User: The target is NirD, the small subunit of Shewanella nitrite reductase: MNWTQVCEKEALPEGAGVAAWLGSRPVAIFNLGRRGLYALDNRCPATGVSLLARGQVCEFAGELYVCSPLYKQHFHLTTGECLEDTELNAIPIAVKADAAGVWLAGEGA

The starting binder is a nanobody: EVQLVESGGGLVQTGDSLRLSCAASGSDDDIDLEAWFRQAPGKQRELVARVNRGGETKYADFAKVRFTISRDTAKQTVYLQMSSLRPEDTAVYYCAVLWDGKDYWGQGTQVTVSS

Predicted starting complex, target first:
Amino acid sequence: MNWTQVCEKEALPEGAGVAAWLGSRPVAIFNLGRRGLYALDNRCPATGVSLLARGQVCEFAGELYVCSPLYKQHFHLTTGECLEDTELNAIPIAVKADAAGVWLAGEGA
Amino acid sequence: EVQLVESGGGLVQTGDSLRLSCAASGSDDDIDLEAWFRQAPGKQRELVARVNRGGETKYADFAKVRFTISRDTAKQTVYLQMSSLRPEDTAVYYCAVLWDGKDYWGQGTQVTVSS
Repeated sequence: MNWTQVCEKEALPEGAGVAAWLGSRPVAIFNLGRRGLYALDNRCPATGVSLLARGQVCEFAGELYVCSPLYKQHFHLTTGECLEDTELNAIPIAVKADAAGVWLAGEGA
Repeated sequence: EVQLVESGGGLVQTGDSLRLSCAASGSDDDIDLEAWFRQAPGKQRELVARVNRGGETKYADFAKVRFTISRDTAKQTVYLQMSSLRPEDTAVYYCAVLWDGKDYWGQGTQVTVSS
């Protein structure tokens, strides 16, 4: 598993999504403080439009989701599963932060 | 703040129908998601059905044919119509909503299906 540094920790304000690039791949990163650090492919599975970083983070039934701003579908921050339609899944991307910065799993390009 | 009150549970026999109601108060019209869950003794809580703001629905496999979620926006009430009830449907049924980024839950209503 290859890790690519994509930003400093300070680029990730708590409570909101931030769009980042993993090579040419758009990624939404969610820093939720004590609730964890999450990343999804930024493209909404329903439309292909890169917008999930702009979504509201929600809690439902003990799990965390992001609500797509366009069609209001809710995607699980860890699994990518859609609450409304099990065939429309977002793609989770492994993310970590350490003293050097914020890292995404996968190949830059 | 949102408060939810379930009603309509009770003791019924195998094959009966039952309609659960969940009345919401304290919200405006911007509920993102309305859902029914159930929890049988010793089991984990599981989704029965949900409907989002756009009217899109999802049902658990056991509910697809026998149960229908619906809502009456004027009464701010969501319903679960259950038909062909079986003893394995015995559980506490919970209404839940997602509003303003947070979930809200009712107290639960008991459904008991005897053979």

Where do they meet?

Model: All structures and binding effects here are computed, not measured. Numbering runs sequentially along each chain, without an antibody scheme.

The site centres on target F60, a strand residue surrounded by binder L33, F37, A96, L98 and D103. The binder's CDR3 also hydrogen-bonds to the backbone of target E59 and A61, while CDR2 lies along target C82 to T86.

User: The starting nanobody is our parent sequence. In it, R50 hydrogen-bonds to the backbone of target C82 and L83, L98 rests on target C58, F60 and H74, and D100 grazes target Q56. Is binding gained or reduced with R50→N/L98→Y/D100→P?

Model: Greatly reduced, in the prediction, and no reliable pose emerges. Asparagine may fall short of the target backbone, tyrosine may crowd the site, or proline may distort CDR3; this trial cannot separate them.

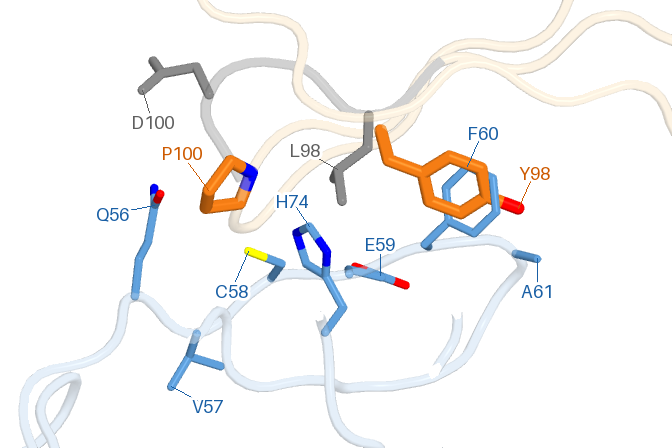
L98→Y/D100→P laid onto the parent pose near target Q56, F60 and H74, with old side chains gray, new ones orange and target residues blue. Throughout, dashed lines are the polar contacts of just the one model drawn; the text counts only contacts that most of the models share.

User: Binder D32 in CDR1 brushes target H74, and R50 holds the target backbone. Is D32→E/R50→K favourable or unfavourable?

Model: Unfavourable for predicted binding, with no dependable pose. Both swaps preserve charge, so shape probably matters: lysine lacks the forked tip that lets arginine bridge neighbouring carbonyls, though E32 may also contribute.

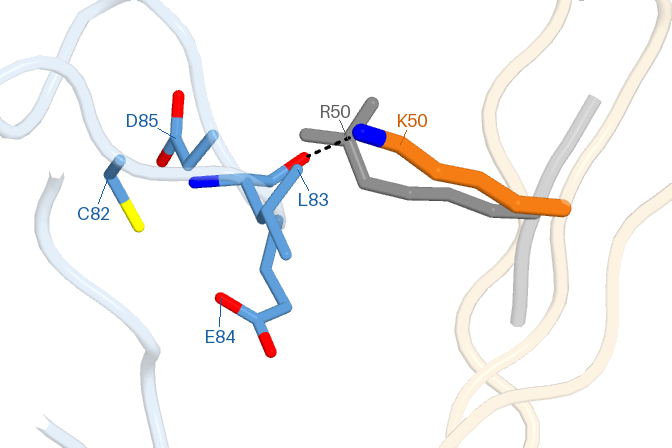
R50→K beside target C82 and L83.

User: In CDR3, V97 skims target F60, and G101 shares a backbone hydrogen bond with target E59. Would V97→A/G101→N be preferred over the parent sequence?

Model: Yes, it is predicted to bind better and becomes the parent sequence. A97 still skims F60, while N101 hydrogen-bonds to target Q56 and H74 and lies against Q56, C58 and C67. The pose shifts: binder L33 reaches target L83, binder R50 gains a salt bridge to target E81, and binder D103 loses its bond to target E59. Asparagine's amide plausibly suits this polar patch, although neither swap is tested alone.

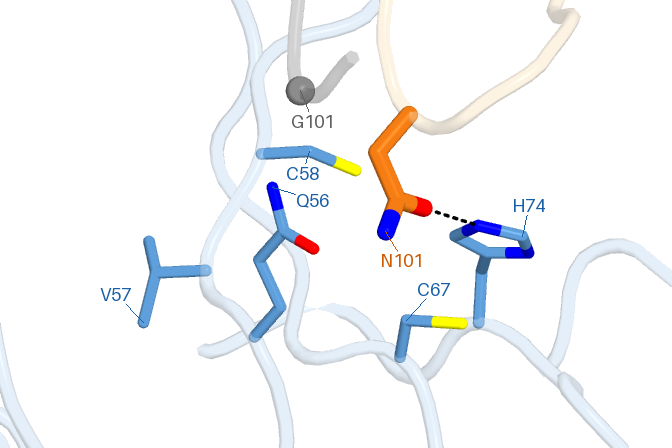
G101→N among target Q56, C58, C67 and H74.

User: Binder L33 sits against target F60 and L83, and A97 is at the edge of F60. What does L33→D/A97→V do to affinity?

Model: It lowers predicted affinity sharply. The binder adopts a different pose, with D33 against target W21 and V97 just reaching it. Valine is tolerated in the starting design, so the likelier cause is placing a charge against a hydrophobic patch.

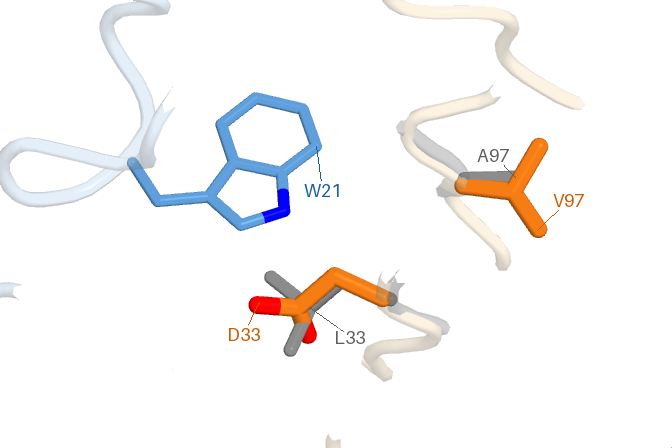
L33→D/A97→V near target W21, with the old binder laid onto the new pose.

User: Binder N52 bonds to the backbone of target E84, K58 pairs with target E81, and L98 covers target F60 and H74. Is N52→G/K58→Y/L98→Q a stronger or weaker binder?

Model: Much weaker, as modelled, with no trustworthy pose. Removing an amide, a positive charge and a hydrophobic side chain together may loosen both CDR2 and CDR3.

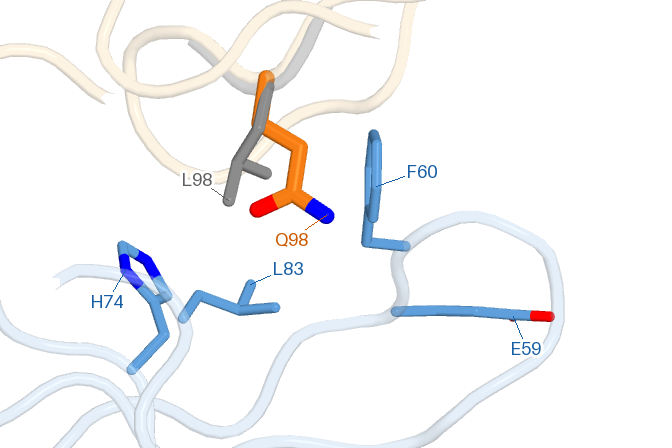
L98→Q laid onto the parent pose near target F60 and H74.

User: Binder L33 touches target F60 and L83, while N101 bonds to target Q56 and H74. Is binding gained or reduced with L33→G/N101→Q?

Model: Computed binding is greatly reduced, and the binder's placement is uncertain. Glycine could leave a hole beside target F60, or glutamine could overshoot its partners.

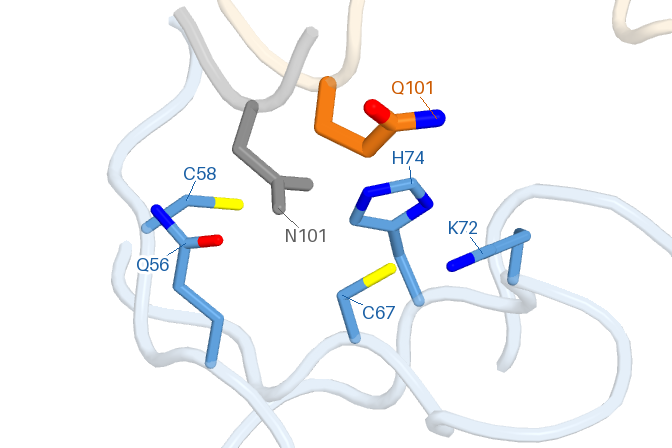
N101→Q laid onto the parent pose near target Q56, C67 and H74.

User: Binder A35 grazes target F60, L98 and D103 press against it, and D103 bonds to the backbone of target A61. Is A35→P/L98→Y/D103→Y favourable or unfavourable?

Model: Strongly unfavourable in the prediction, with no convincing pose. Two added rings may overfill the space around target F60, and proline may disturb the binder's fold.

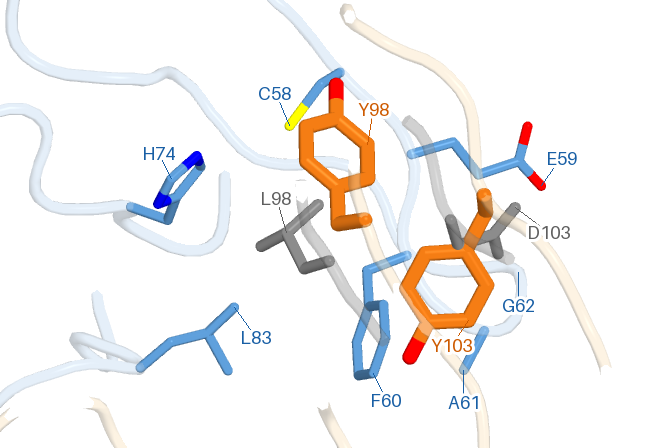
L98→Y/D103→Y laid onto the parent pose near target F60, A61 and H74.

User: Return to binder L33, on target F60 and L83, and N101, bonded to target Q56 and H74. Would L33→I/N101→Q be preferred?

Model: No, predicted binding is about equal, so the parent sequence stays. I33 keeps both contacts and adds target E84; Q101 still bonds to H74 but only rests against Q56. This differs from L33→G/N101→Q only at position 33, which points to glycine as the problem there.

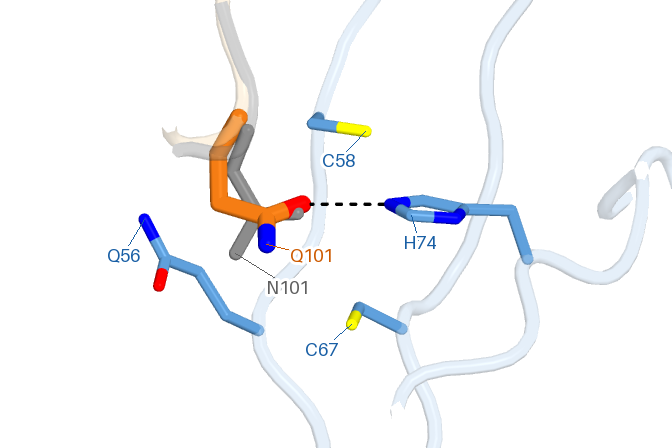
N101→Q beside target Q56, C67 and H74.

User: Binder N52 bonds to the backbone of target E84, and D103 engages target F60 and A61. What does N52→S/D103→E do to affinity?

Model: It raises predicted affinity, and both swaps enter the parent sequence. S52 and E103 make the same contacts as their predecessors, so those contacts do not explain the gain.

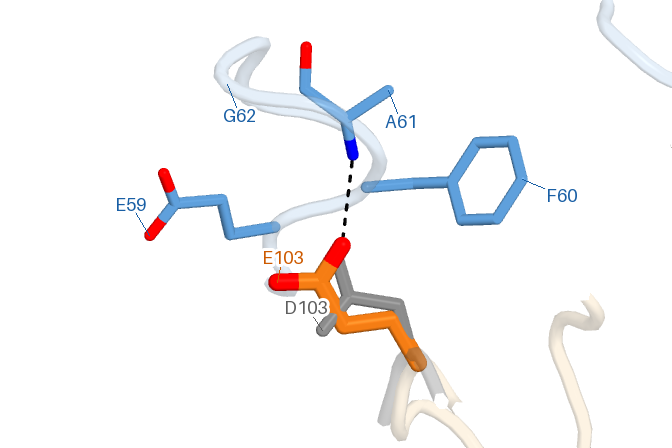
D103→E beside target F60 and A61.

User: Binder R50 pairs with target E81, E56 bonds to target T86 near D85, and E103 meets target F60 and A61. Is R50→Y/E56→S/E103→I stronger or weaker?

Model: Far weaker, as computed, and without a reliable pose. Tyrosine cannot make arginine's salt bridge, and isoleucine's side chain cannot hydrogen-bond, so lost polar anchors are a reasonable guess.

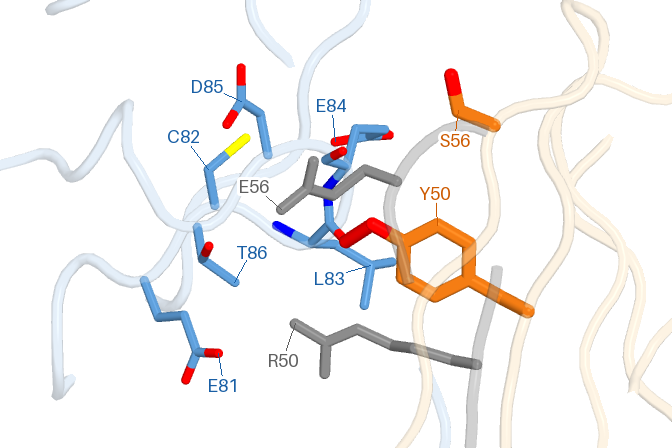
R50→Y/E56→S along target E81 to T86.

User: Binder A35 only just reaches target F60, and S52 bonds to the backbone of target E84. Is binding gained or reduced with A35→V/S52→H?

Model: Predicted binding is greatly reduced. V35 now presses on target F60, but binder F37 loses its contact with that ring, and H52 touches E84 without the hydrogen bond. The larger side chains may displace more useful interactions than they add.

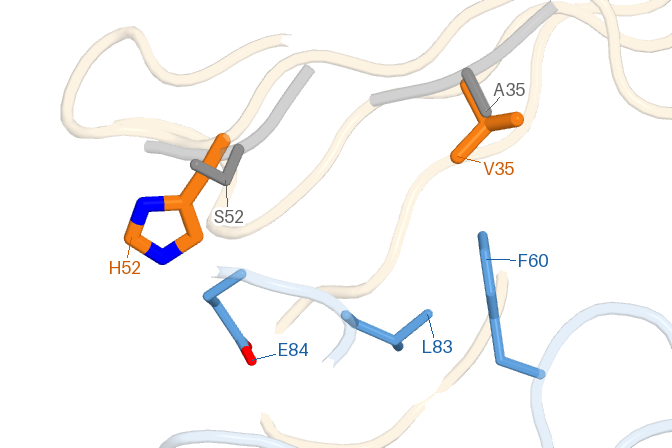
A35→V/S52→H near target F60, L83 and E84.

User: Binder A97 skims target F60, while L98 and E103 lie against it. Is A97→F/L98→W/E103→M favourable or unfavourable?

Model: Very unfavourable for modelled binding, with no clear pose. Although target F60 is hydrophobic, there is probably too little room nearby for two large aromatics, and methionine also removes a polar group.

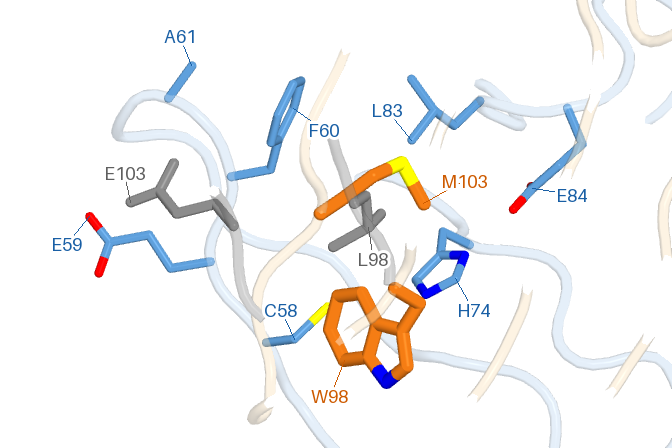
L98→W/E103→M around target F60, A61 and H74.

User: Binder K58 pairs with target E81, and A96 and L98 flank target F60. Would K58→R/A96→P/L98→V be preferred?

Model: No, the parent sequence is predicted to bind far better, and the variant cannot be placed reliably. Arginine keeps the charge, so suspicion falls more on proline straining the base of CDR3 or on valine's shorter reach.

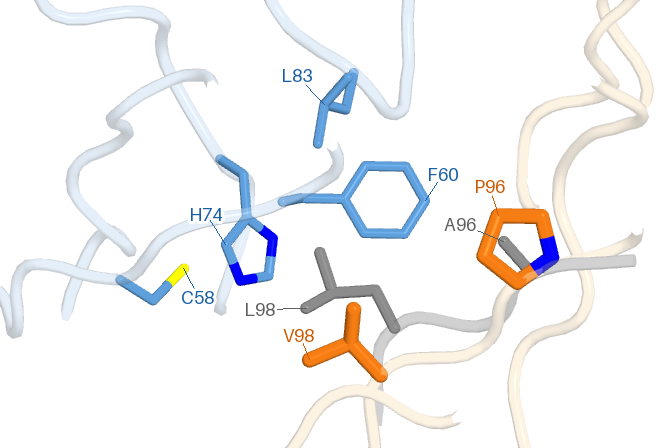
A96→P/L98→V laid onto the parent pose near target F60 and H74.

User: Binder D29 has no lasting contact, L33 touches target F60 and L83, and E56 bonds to target T86 while lying against E84 and D85. What does D29→G/L33→I/E56→N do to affinity?

Model: It raises computed affinity, and all three swaps carry forward. I33 adds target E84, and N56 stays against E84 and D85 while bonding to the T86 backbone. A neutral amide probably relieves repulsion from target D85, though the trial does not isolate that swap.

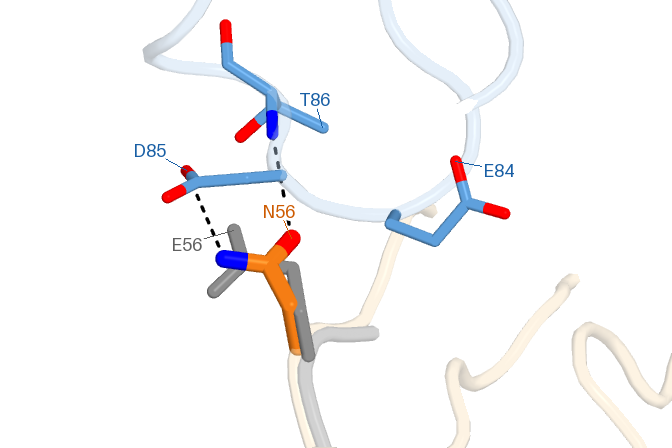
E56→N beside target E84, D85 and T86.

User: Binder I33 spans target F60, L83 and E84, and L98 covers target F60 and H74. Is I33→T/L98→S stronger or weaker?

Model: Much weaker, by prediction. Each new residue keeps only target F60, and binder R50 and S52 each lose a bond to the target backbone, though S52 finds another. Small polar side chains likely cover this hydrophobic patch poorly.

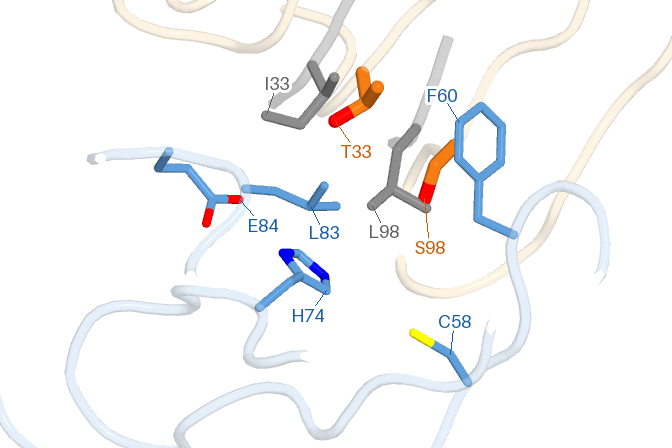
I33→T/L98→S near target F60, H74 and L83.

User: Binder I33 and A97 border target F60, while R50 pairs with target E81 and bonds to the C82 and L83 backbone. Is binding gained or reduced with I33→L/R50→Y/A97→G?

Model: Greatly reduced, as modelled. Y50 merely rests on target L83, L33 gives up target E84, and G97 still grazes target F60. Leucine works at position 33 in earlier parents, so losing arginine's polar contacts is the likeliest cause.

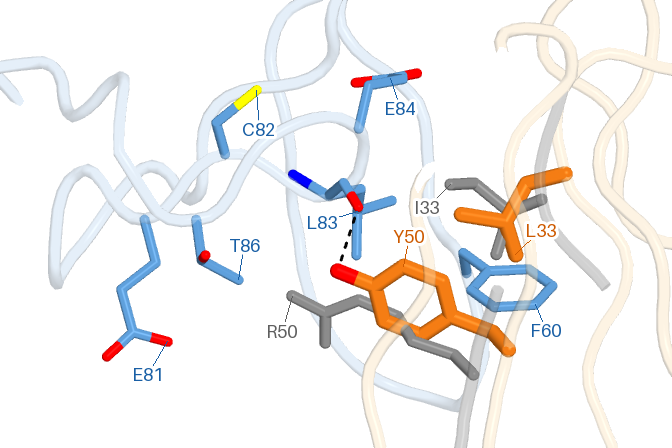
I33→L/R50→Y near target F60, E81, C82 and L83.

User: Binder K58 pairs with target E81 and touches T86, and A97 brushes target F60. Is K58→Y/A97→V favourable or unfavourable?

Model: Neither; it looks neutral in the prediction, and the parent sequence stays. Y58 keeps target T86 but loses the salt bridge, while V97 still only brushes F60. That bridge seems dispensable, perhaps because binder R50 also pairs with target E81.

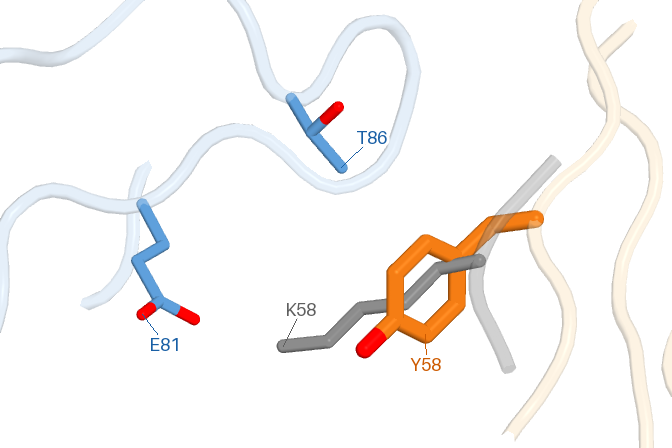
K58→Y beside target E81 and T86.

User: Binder G54 in CDR2 makes no consistent contact, and A97 skims target F60. Would G54→T/A97→V be preferred?

Model: No, neither sequence is expected to bind better, so the swaps are not kept. T54 just reaches target E84 and V97 just reaches target F60, probably too lightly to matter.

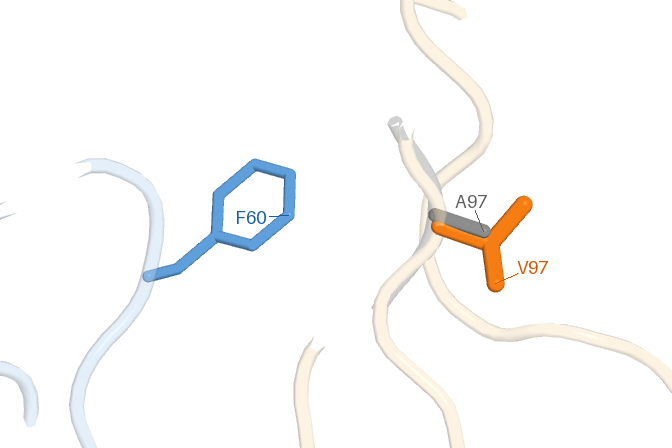
A97→V beside target F60.

User: Which design comes out best overall?

Model: The one carrying D29→G/L33→I/N52→S/E56→N/V97→A/G101→N/D103→E. It is predicted to bind far better than the start, with a confidently modelled interface.

Its sequence is: EVQLVESGGGLVQTGDSLRLSCAASGSDGDIDIEAWFRQAPGKQRELVARVSRGGNTKYADFAKVRFTISRDTAKQTVYLQMSSLRPEDTAVYYCAALWDNKEYWGQGTQVTVSS

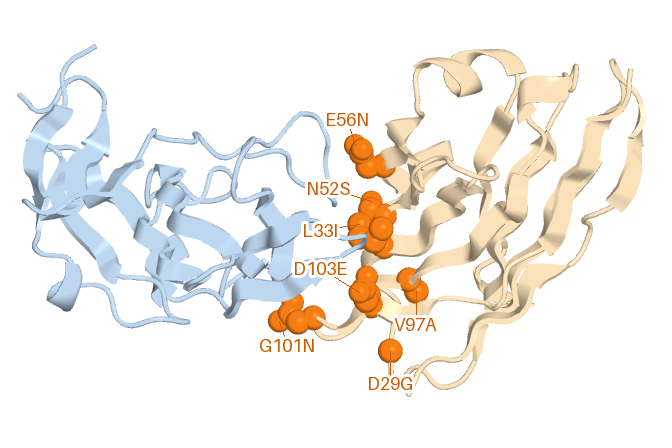
The final complex, with the target pale blue, the binder pale orange and side chains that differ from the start as orange spheres.

User: What does this target want from a binder?

Model: The predictions favour a snug hydrophobic cradle for target F60: isoleucine or leucine at binder position 33, leucine at 98, and F37 and A96 alongside, with W105 against target A61. Every variant replacing binder L98 fares far worse, though always with other swaps present.

Around that core, they favour polar side chains, many bonding to the target backbone. These include binder R50 for target E81, C82 and L83, a small residue such as serine at 52 for target E84, neutral asparagine at 56 beside the target's acidic loop, an amide at 101 for target H74, and glutamate at 103 for target A61. Binder positions 54 and 58 look more tolerant, and 97 accepts alanine or valine.

With the caution that these swaps come in groups, the predictions argue against replacing binder R50, putting tiny, polar or charged residues at 33, enlarging 35 and 52 together, and adding prolines or bulky aromatics around target F60.